Designing a minibinder against a Rhodobacterales phospholipase

A binder for this Rhodobacterales phospholipase must cover a largely helical surface where exposed nonpolar side chains lie among polar and charged ones. Burying the former is favorable, but any polar group stripped of water needs a new partner. All structures and outcomes here are computed predictions, not experimental measurements.

Target sequence: MTRPDLCLPVLLLLAAAPATAEGWADQLSRRVELPAHGRLAEIRAAPGTALAPFTTDGCSGGMSSLWSFTAERYPGFAEAHGGVPPWEDCCVTHDRAYHAAGPDPAPEASYDARLDADRALRACVRATTDARDAILAAEYGLSQEQIRGIYSAIAEAMFQAVRLGGGPCTGLPWRWGYGFPQCWELVGD

Starting binder sequence: QKPFTPEEYQEIAREAYEHYKDDPEGMKRFARRLYLAVITNEPDGDSEAAKAGRRAVRDLFAIASSR

Structure prediction before any mutation:
């Protein structure tokens, strides 16, 4: 049995490394997004504000463009799926996180919760093939490596799309915190 | 959290340039994020901060496209 004290220095190094591994790019991207999380926090705290009932379009919203792009590039793959993405449950789980914007409205915690939800989406989409690589390869006429590569590319594209367009206050119906009112008053309709 | 001043947008652009100067695709990705941040932070598109933010975005795209 390994001693617990032998693992403690490794855990401390790993905790520091994730912050450093996110690097300068993530720190700068965080800086530019935080004011919108602050505005969302104000909305969440406003008297009379209530979280709307959960709704979801699954992968239909901003993610449907990614499915269409993938279907154009890999038509045999899209035909085998009948036009319905196998990662639908991944999208619904992600929508639940985006709807409520996490439990802690503080801007730093809100940003971290969005990043965590986006990473979980990517991992969920990649894992869709874990038990099915050989079955999917035979079913679609592709190699197992091609299937894993396609799902990995889709997962990465979905991650990049939500990192870019999924922030709070964008006005999009699938924005971070979409269960709360829009961040800005709309003039007209 | 407060919106950025015009000077802060200039600083953000300078930091992005130094970080991404050898990565034009990364610079374009960041410029897109900054554009959305300007829109979300600056609902008054005529403010000096909004103008500075849009200028910062344009400059980063121009630099990235020249590489």
């Amino acid at each position: 049995m390994t001693r617990p004290d032998l693992c403690l220095p490794v855990l401390l190094l790993l905790a520091a490394a994730p912050a450093t591994a996110e690097g300068w790019a993530d720190q700068l991207s965080r800086r530019v997004e935080l004011p919108a999380h602050g505005r969302l926090a104000e909305i969440r705290a406003a008297p009379g504000t209530a979280l709307a009932p959960f709704t979801t379009d699954g992968c239909s919203g901003g993610m449907s463009s990614l499915w269409s792009f993938t279907a154009e590039r890999y038509p045999g793959f899209a035909e085998a799926h009948g036009g319905v993405p196998p990662w639908e449950d991944c999208c619904v789980t992600h929508d639940r996180a985006y709807h409520a914007a996490g439990p802690d409205p503080a801007p730093e915690a809100s940003y971290d919760a969005r990043l965590d939800a986006d990473r979980a989406l990517r991992a969920c989409v990649r894992a869709t093939t874990d038990a099915r690589d050989a079955i999917l390869a035979a079913e679609y006429g592709l190699s197992q490596e091609q299937i894993r590569g396609i799902y990995s590319a889709i997962a990465e594209a979905m991650f990049q799309a939500v990192r870019l367009g999924g922030g709070p206050c964008t006005g999009l119906p699938w924005r971070w915190g979409y269960g709360f009112p829009q961040c800005w008053e709309l003039v007209g309709d | 959290q407060k919106p950025f001043t015009p000077e802060e947008y200039q600083e953000i652009a300078r930091e992005a340039y130094e970080h991404y100067k050898d990565d034009p695709e990364g610079m374009k990705r960041f410029a897109r994020r900054l554009y959305l941040a300007v829109i979300t932070n600056e609902p008054d598109g005529d403010s000096e901060a909004a103008k500075a933010g849009r200028r910062a975005v344009r400059d980063l795209f121009a630099i990235a496209s020249s590489r």

Each trial mutates the parent, the best binder so far. Mutations come in pairs, so explanations are inferences.

Trial 1, Glu11Leu + His19Phe, underperforms the starting design badly in silico. In the binder's first helix, Glu11 grazes target Arg31 and His19 rests against target Trp24 and Ala25. Both replacements remove polar groups, but the variant has no reliable pose to explain the loss.

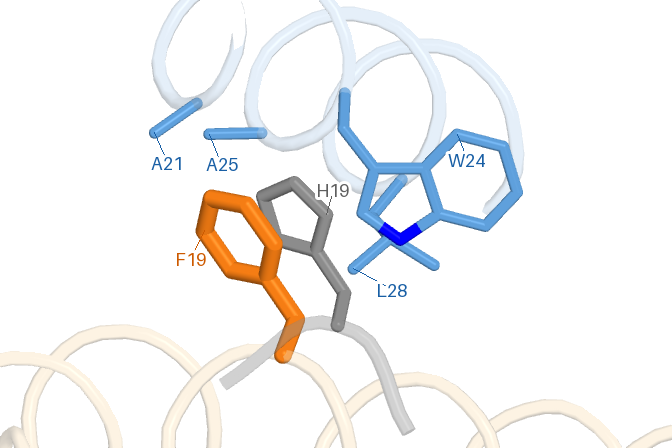
His19Phe near target Trp24 and Ala25, with the old side chain gray, the new one orange and target residues blue. The close-ups each come from a single predicted structure, whose polar contacts are dashed; the text counts only contacts that most of the models share.

Trial 2, Phe4Leu + Arg33Gln, outperforms the parent in silico and replaces it. In the binder's opening loop, Phe4 touches target Arg31, Val32 and Pro35, while leucine keeps only Pro35. On the second helix, Gln33 trades arginine's glancing contacts for a hydrogen bond to target Ser29, and binder Asn41 gains one to the target's Val32 backbone. These bonds may outweigh the lost packing.

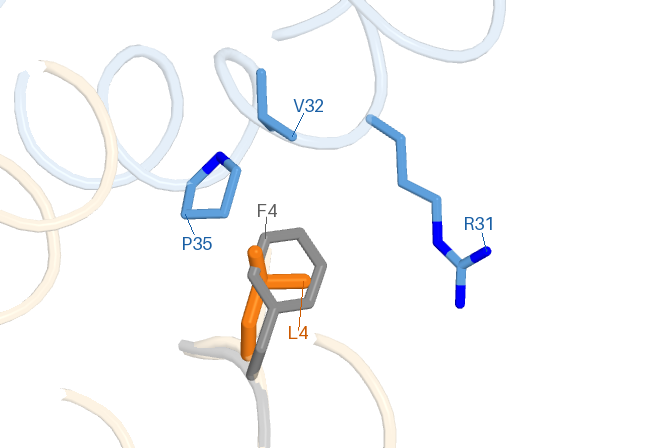
Phe4Leu beside target Arg31, Val32 and Pro35.

With Leu4Gln + Thr40Tyr, trial 3 underperforms by a wide margin. No dependable pose emerges. Glutamine puts a polar group where leucine meets target Pro35, and tyrosine may be too large for threonine's place against target Cys169 and Thr170.

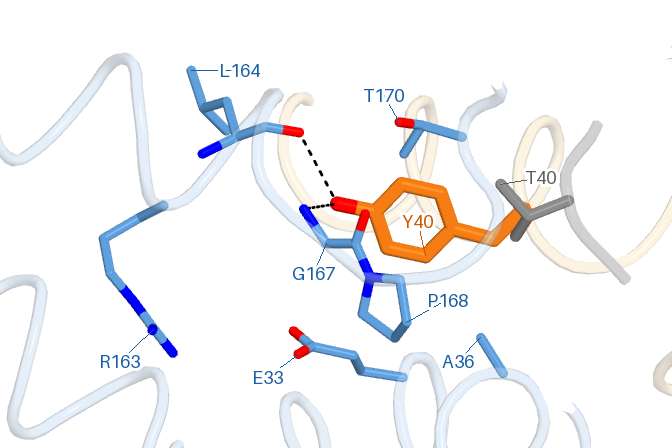
Thr40Tyr near target Ala36, Pro168 and Thr170.

Trial 4 brings Glu8Phe + Leu34Gly and underperforms heavily. The new ring only skims target Arg31, Val32 and Pro35, while glycine gives up Leu34's contact with target Val32. Glycine may also loosen the second helix, and Asn41 loses its hydrogen bond to the target.

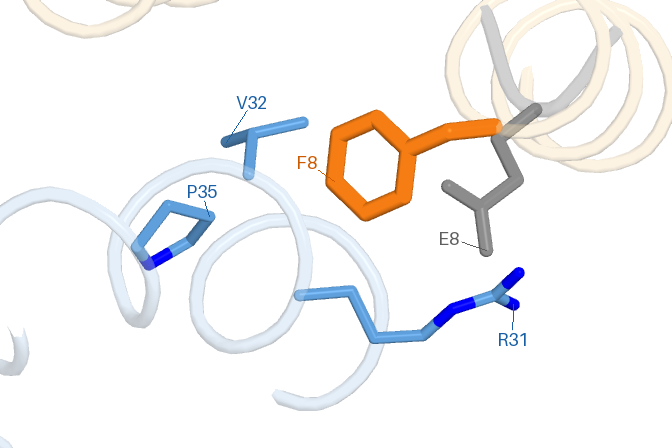
Glu8Phe beside target Arg31, Val32 and Pro35.

Glu15Arg + Pro43Gly, in trial 5, also underperforms sharply. Arginine reaches target Trp24 and Leu28, but replaces a salt bridge to target Arg31 with a nearby like charge. In the loop after the second helix, glycine forfeits proline's contact with target Trp184. Either change could be costly.

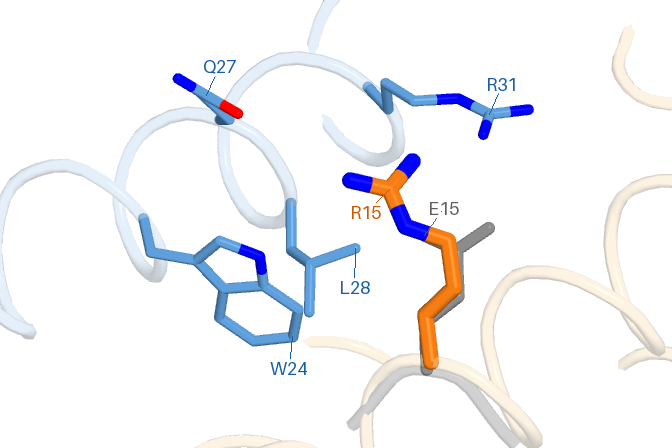
Glu15Arg near target Trp24, Leu28 and Arg31.

In trial 6, Glu11Asp + Gln33Leu underperforms the parent. Glu11 forms a salt bridge with target Arg31 in this parent, and the shorter aspartate hardly reaches it. Leu33 meets target Val32 but cannot hydrogen-bond to Ser29, so the added nonpolar contact apparently fails to repay the polar losses.

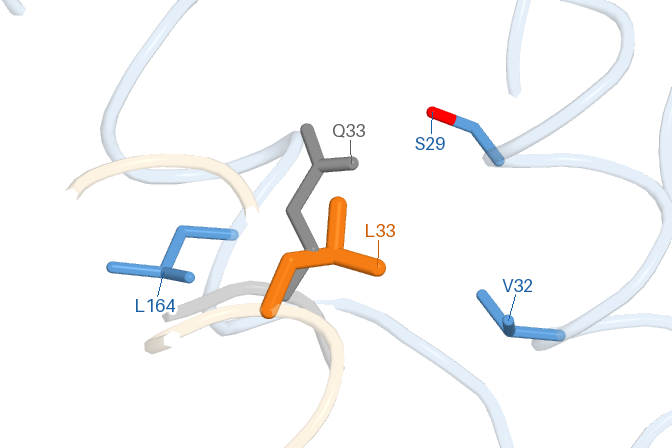
Gln33Leu beside target Ser29, Val32 and Leu164.

Trial 7, Tyr35Leu + Thr40Ala, outperforms in silico, and both mutations carry forward. Binder position 35 has no stable target contact before or after. Alanine preserves threonine's contacts with target Cys169 and Thr170 and its backbone hydrogen bond to Trp184, so the hydroxyl seems dispensable. Binder Asn41 adds a bond to the target's Ala36 backbone, perhaps reflecting a closer fit.

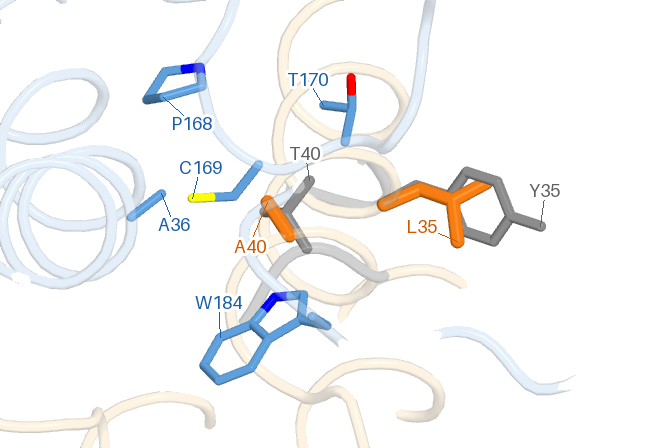
Thr40Ala and Tyr35Leu, with target Cys169, Thr170 and Trp184.

His19Tyr + Asn41Ser makes trial 8 underperform markedly. Tyrosine keeps histidine's contacts with target Ala21 and Trp24, adds Ala25 and hydrogen-bonds to the Ala21 backbone. Serine, however, loses asparagine's bonds to the target backbone at Val32 and Ala36 and only brushes Pro35. Its shorter reach is a plausible cause.

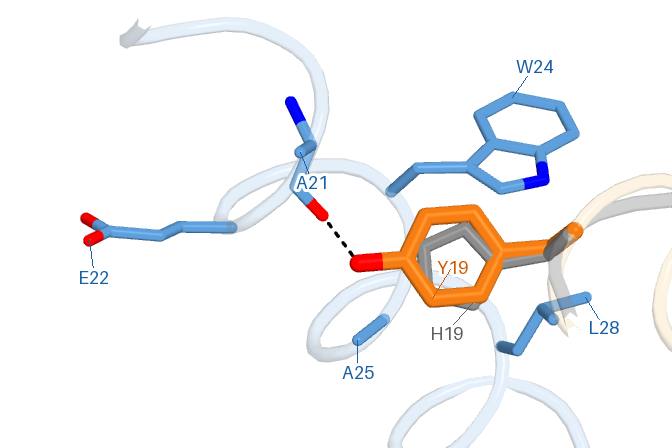
His19Tyr beside target Ala21, Trp24 and Ala25.

Trial 9 tests Leu4Ala + Tyr20Phe, which underperforms severely. Alanine no longer reaches target Pro35, and Phe20 loses tyrosine's faint touch on target Ala25. Binder Glu11 and Ile12 also let go of target Arg31, suggesting that the effect spreads along the first helix.

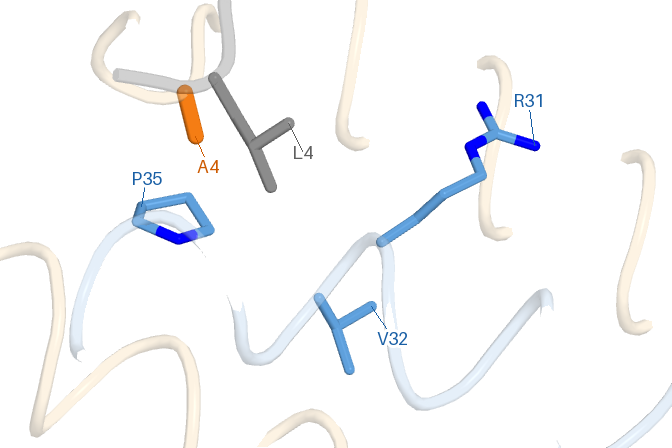
Leu4Ala near target Arg31, Val32 and Pro35.

Leu4Val + Leu36Ala, trial 10, greatly underperforms as well. Valine still meets target Pro35, but alanine retains only a trace of Leu36's contact with target Leu164. Uncovering that nonpolar side chain is the more visible loss, though valine's share is unknown.

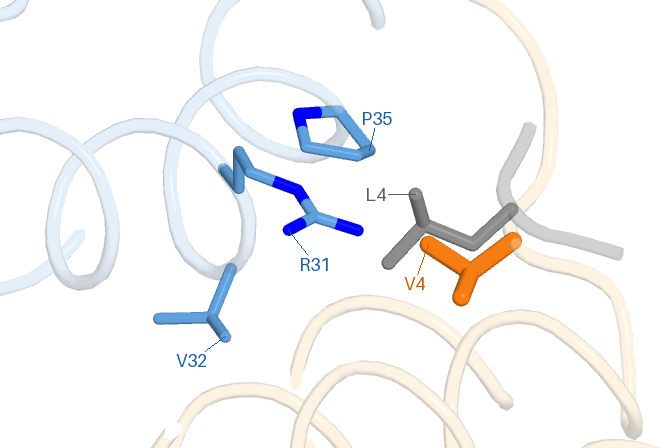
Leu4Val beside target Arg31, Val32 and Pro35.

In trial 11, Phe30Tyr + Ile39Phe underperforms in silico. On the second helix, Tyr30 lies against target Leu28 as phenylalanine does, and Phe39 firms up a marginal contact with target Thr170. These contacts do not explain the decline.

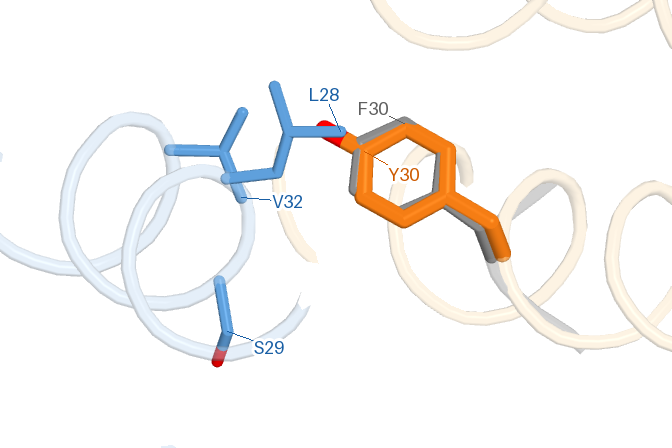
Phe30Tyr beside target Leu28, Ser29 and Val32.

Trial 12, Leu4Met + Phe30Tyr, likewise underperforms. Methionine keeps target Pro35, and tyrosine keeps target Leu28. Phe30Tyr is shared with the previous trial, hinting that a hydroxyl is unwelcome at this nonpolar spot, but it is never tested alone.

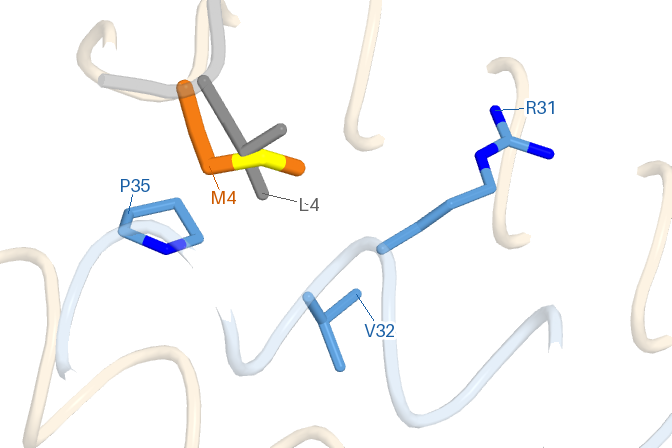
Leu4Met beside target Arg31, Val32 and Pro35.

With Tyr17Leu + His19Ala, trial 13 outperforms the parent and takes its place. Neither residue at binder position 17 makes lasting target contact. Ala19 gives up target Ala21 but keeps Trp24, and binder Phe30 regains target Val32, a contact lost in trial 7. A smaller residue at 19 may let the helices settle, although Leu17 could help through the binder's own fold.

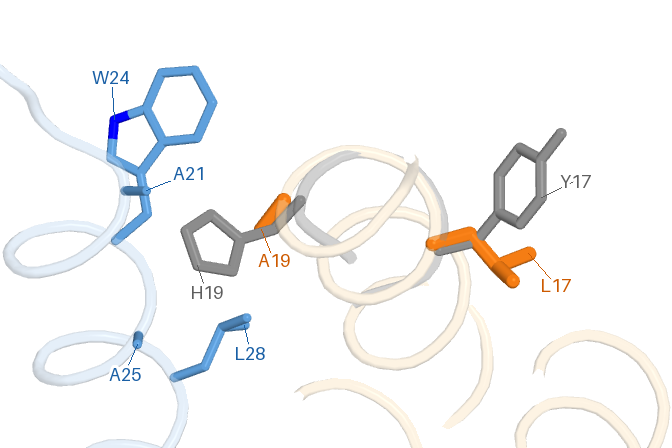
His19Ala and Tyr17Leu, with target Ala21, Trp24 and Leu28.

Trial 14, Gln33Tyr + Asn41Val, underperforms in silico. Where glutamine bonds to target Ser29, tyrosine bonds to that residue's backbone and to target Glu33, and spreads over Val32 and Leu164. Valine touches target Pro35 and Ala36 but has no amide to bond with the backbone. As in trial 8, gains elsewhere seem unable to offset losing Asn41.

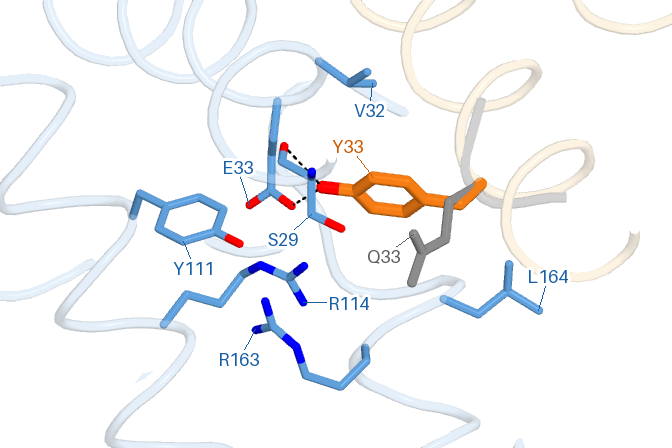
Gln33Tyr among target Ser29, Val32, Glu33 and Leu164.

Phe30Thr + Pro43His, in trial 15, underperforms by a large margin. Histidine maintains proline's contact with target Trp184, but threonine loses the ring's hold on target Leu28 and Val32. Binder Leu4 and Leu36 also slip off target Pro35 and Leu164, suggesting a wider disturbance.

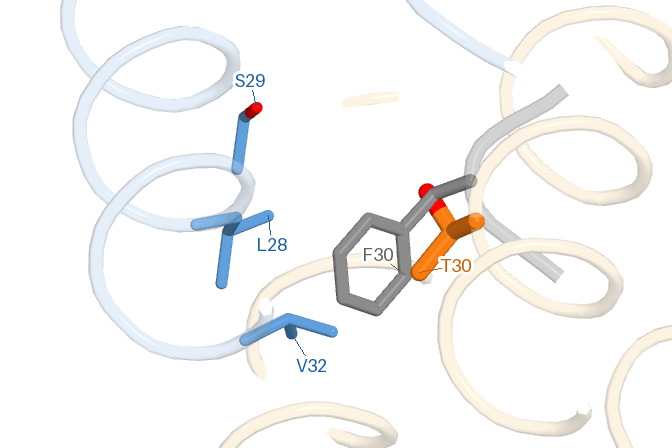
Phe30Thr near target Leu28, Ser29 and Val32.

The best design comes from trial 13 and carries Phe4Leu + Tyr17Leu + His19Ala + Arg33Gln + Tyr35Leu + Thr40Ala. It far outperforms the start in silico, with a confidently predicted interface.

Final binder sequence: QKPLTPEEYQEIAREALEAYKDDPEGMKRFARQLLLAVIANEPDGDSEAAKAGRRAVRDLFAIASSR

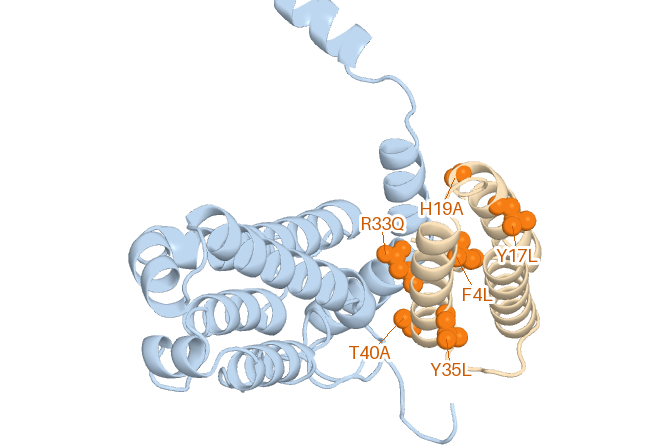
The final complex, with the target pale blue, the binder pale orange and side chains that differ from the start as orange spheres.

The predictions favor nonpolar cover for the target's Leu28, Val32 and Pro35, supplied by binder Phe30, Ile12, Leu34, Ala37 and Leu4. Binder Leu36 covers target Leu164, and Pro43 meets target Trp184. Alanine suffices at binder position 19, against target Trp24, and at 40, against target Cys169 and Thr170.

The favored polar partners are binder Glu11 and Glu15 for target Arg31, Gln33 for target Ser29, and Asn41 for the target backbone at Val32 and Ala36. With the caution that no mutation is isolated, the predictions argue against positive charge near Arg31, bulky replacements at binder positions 19 and 40, shrinking the large nonpolar anchors, and trading well-placed hydrogen bonds for extra packing.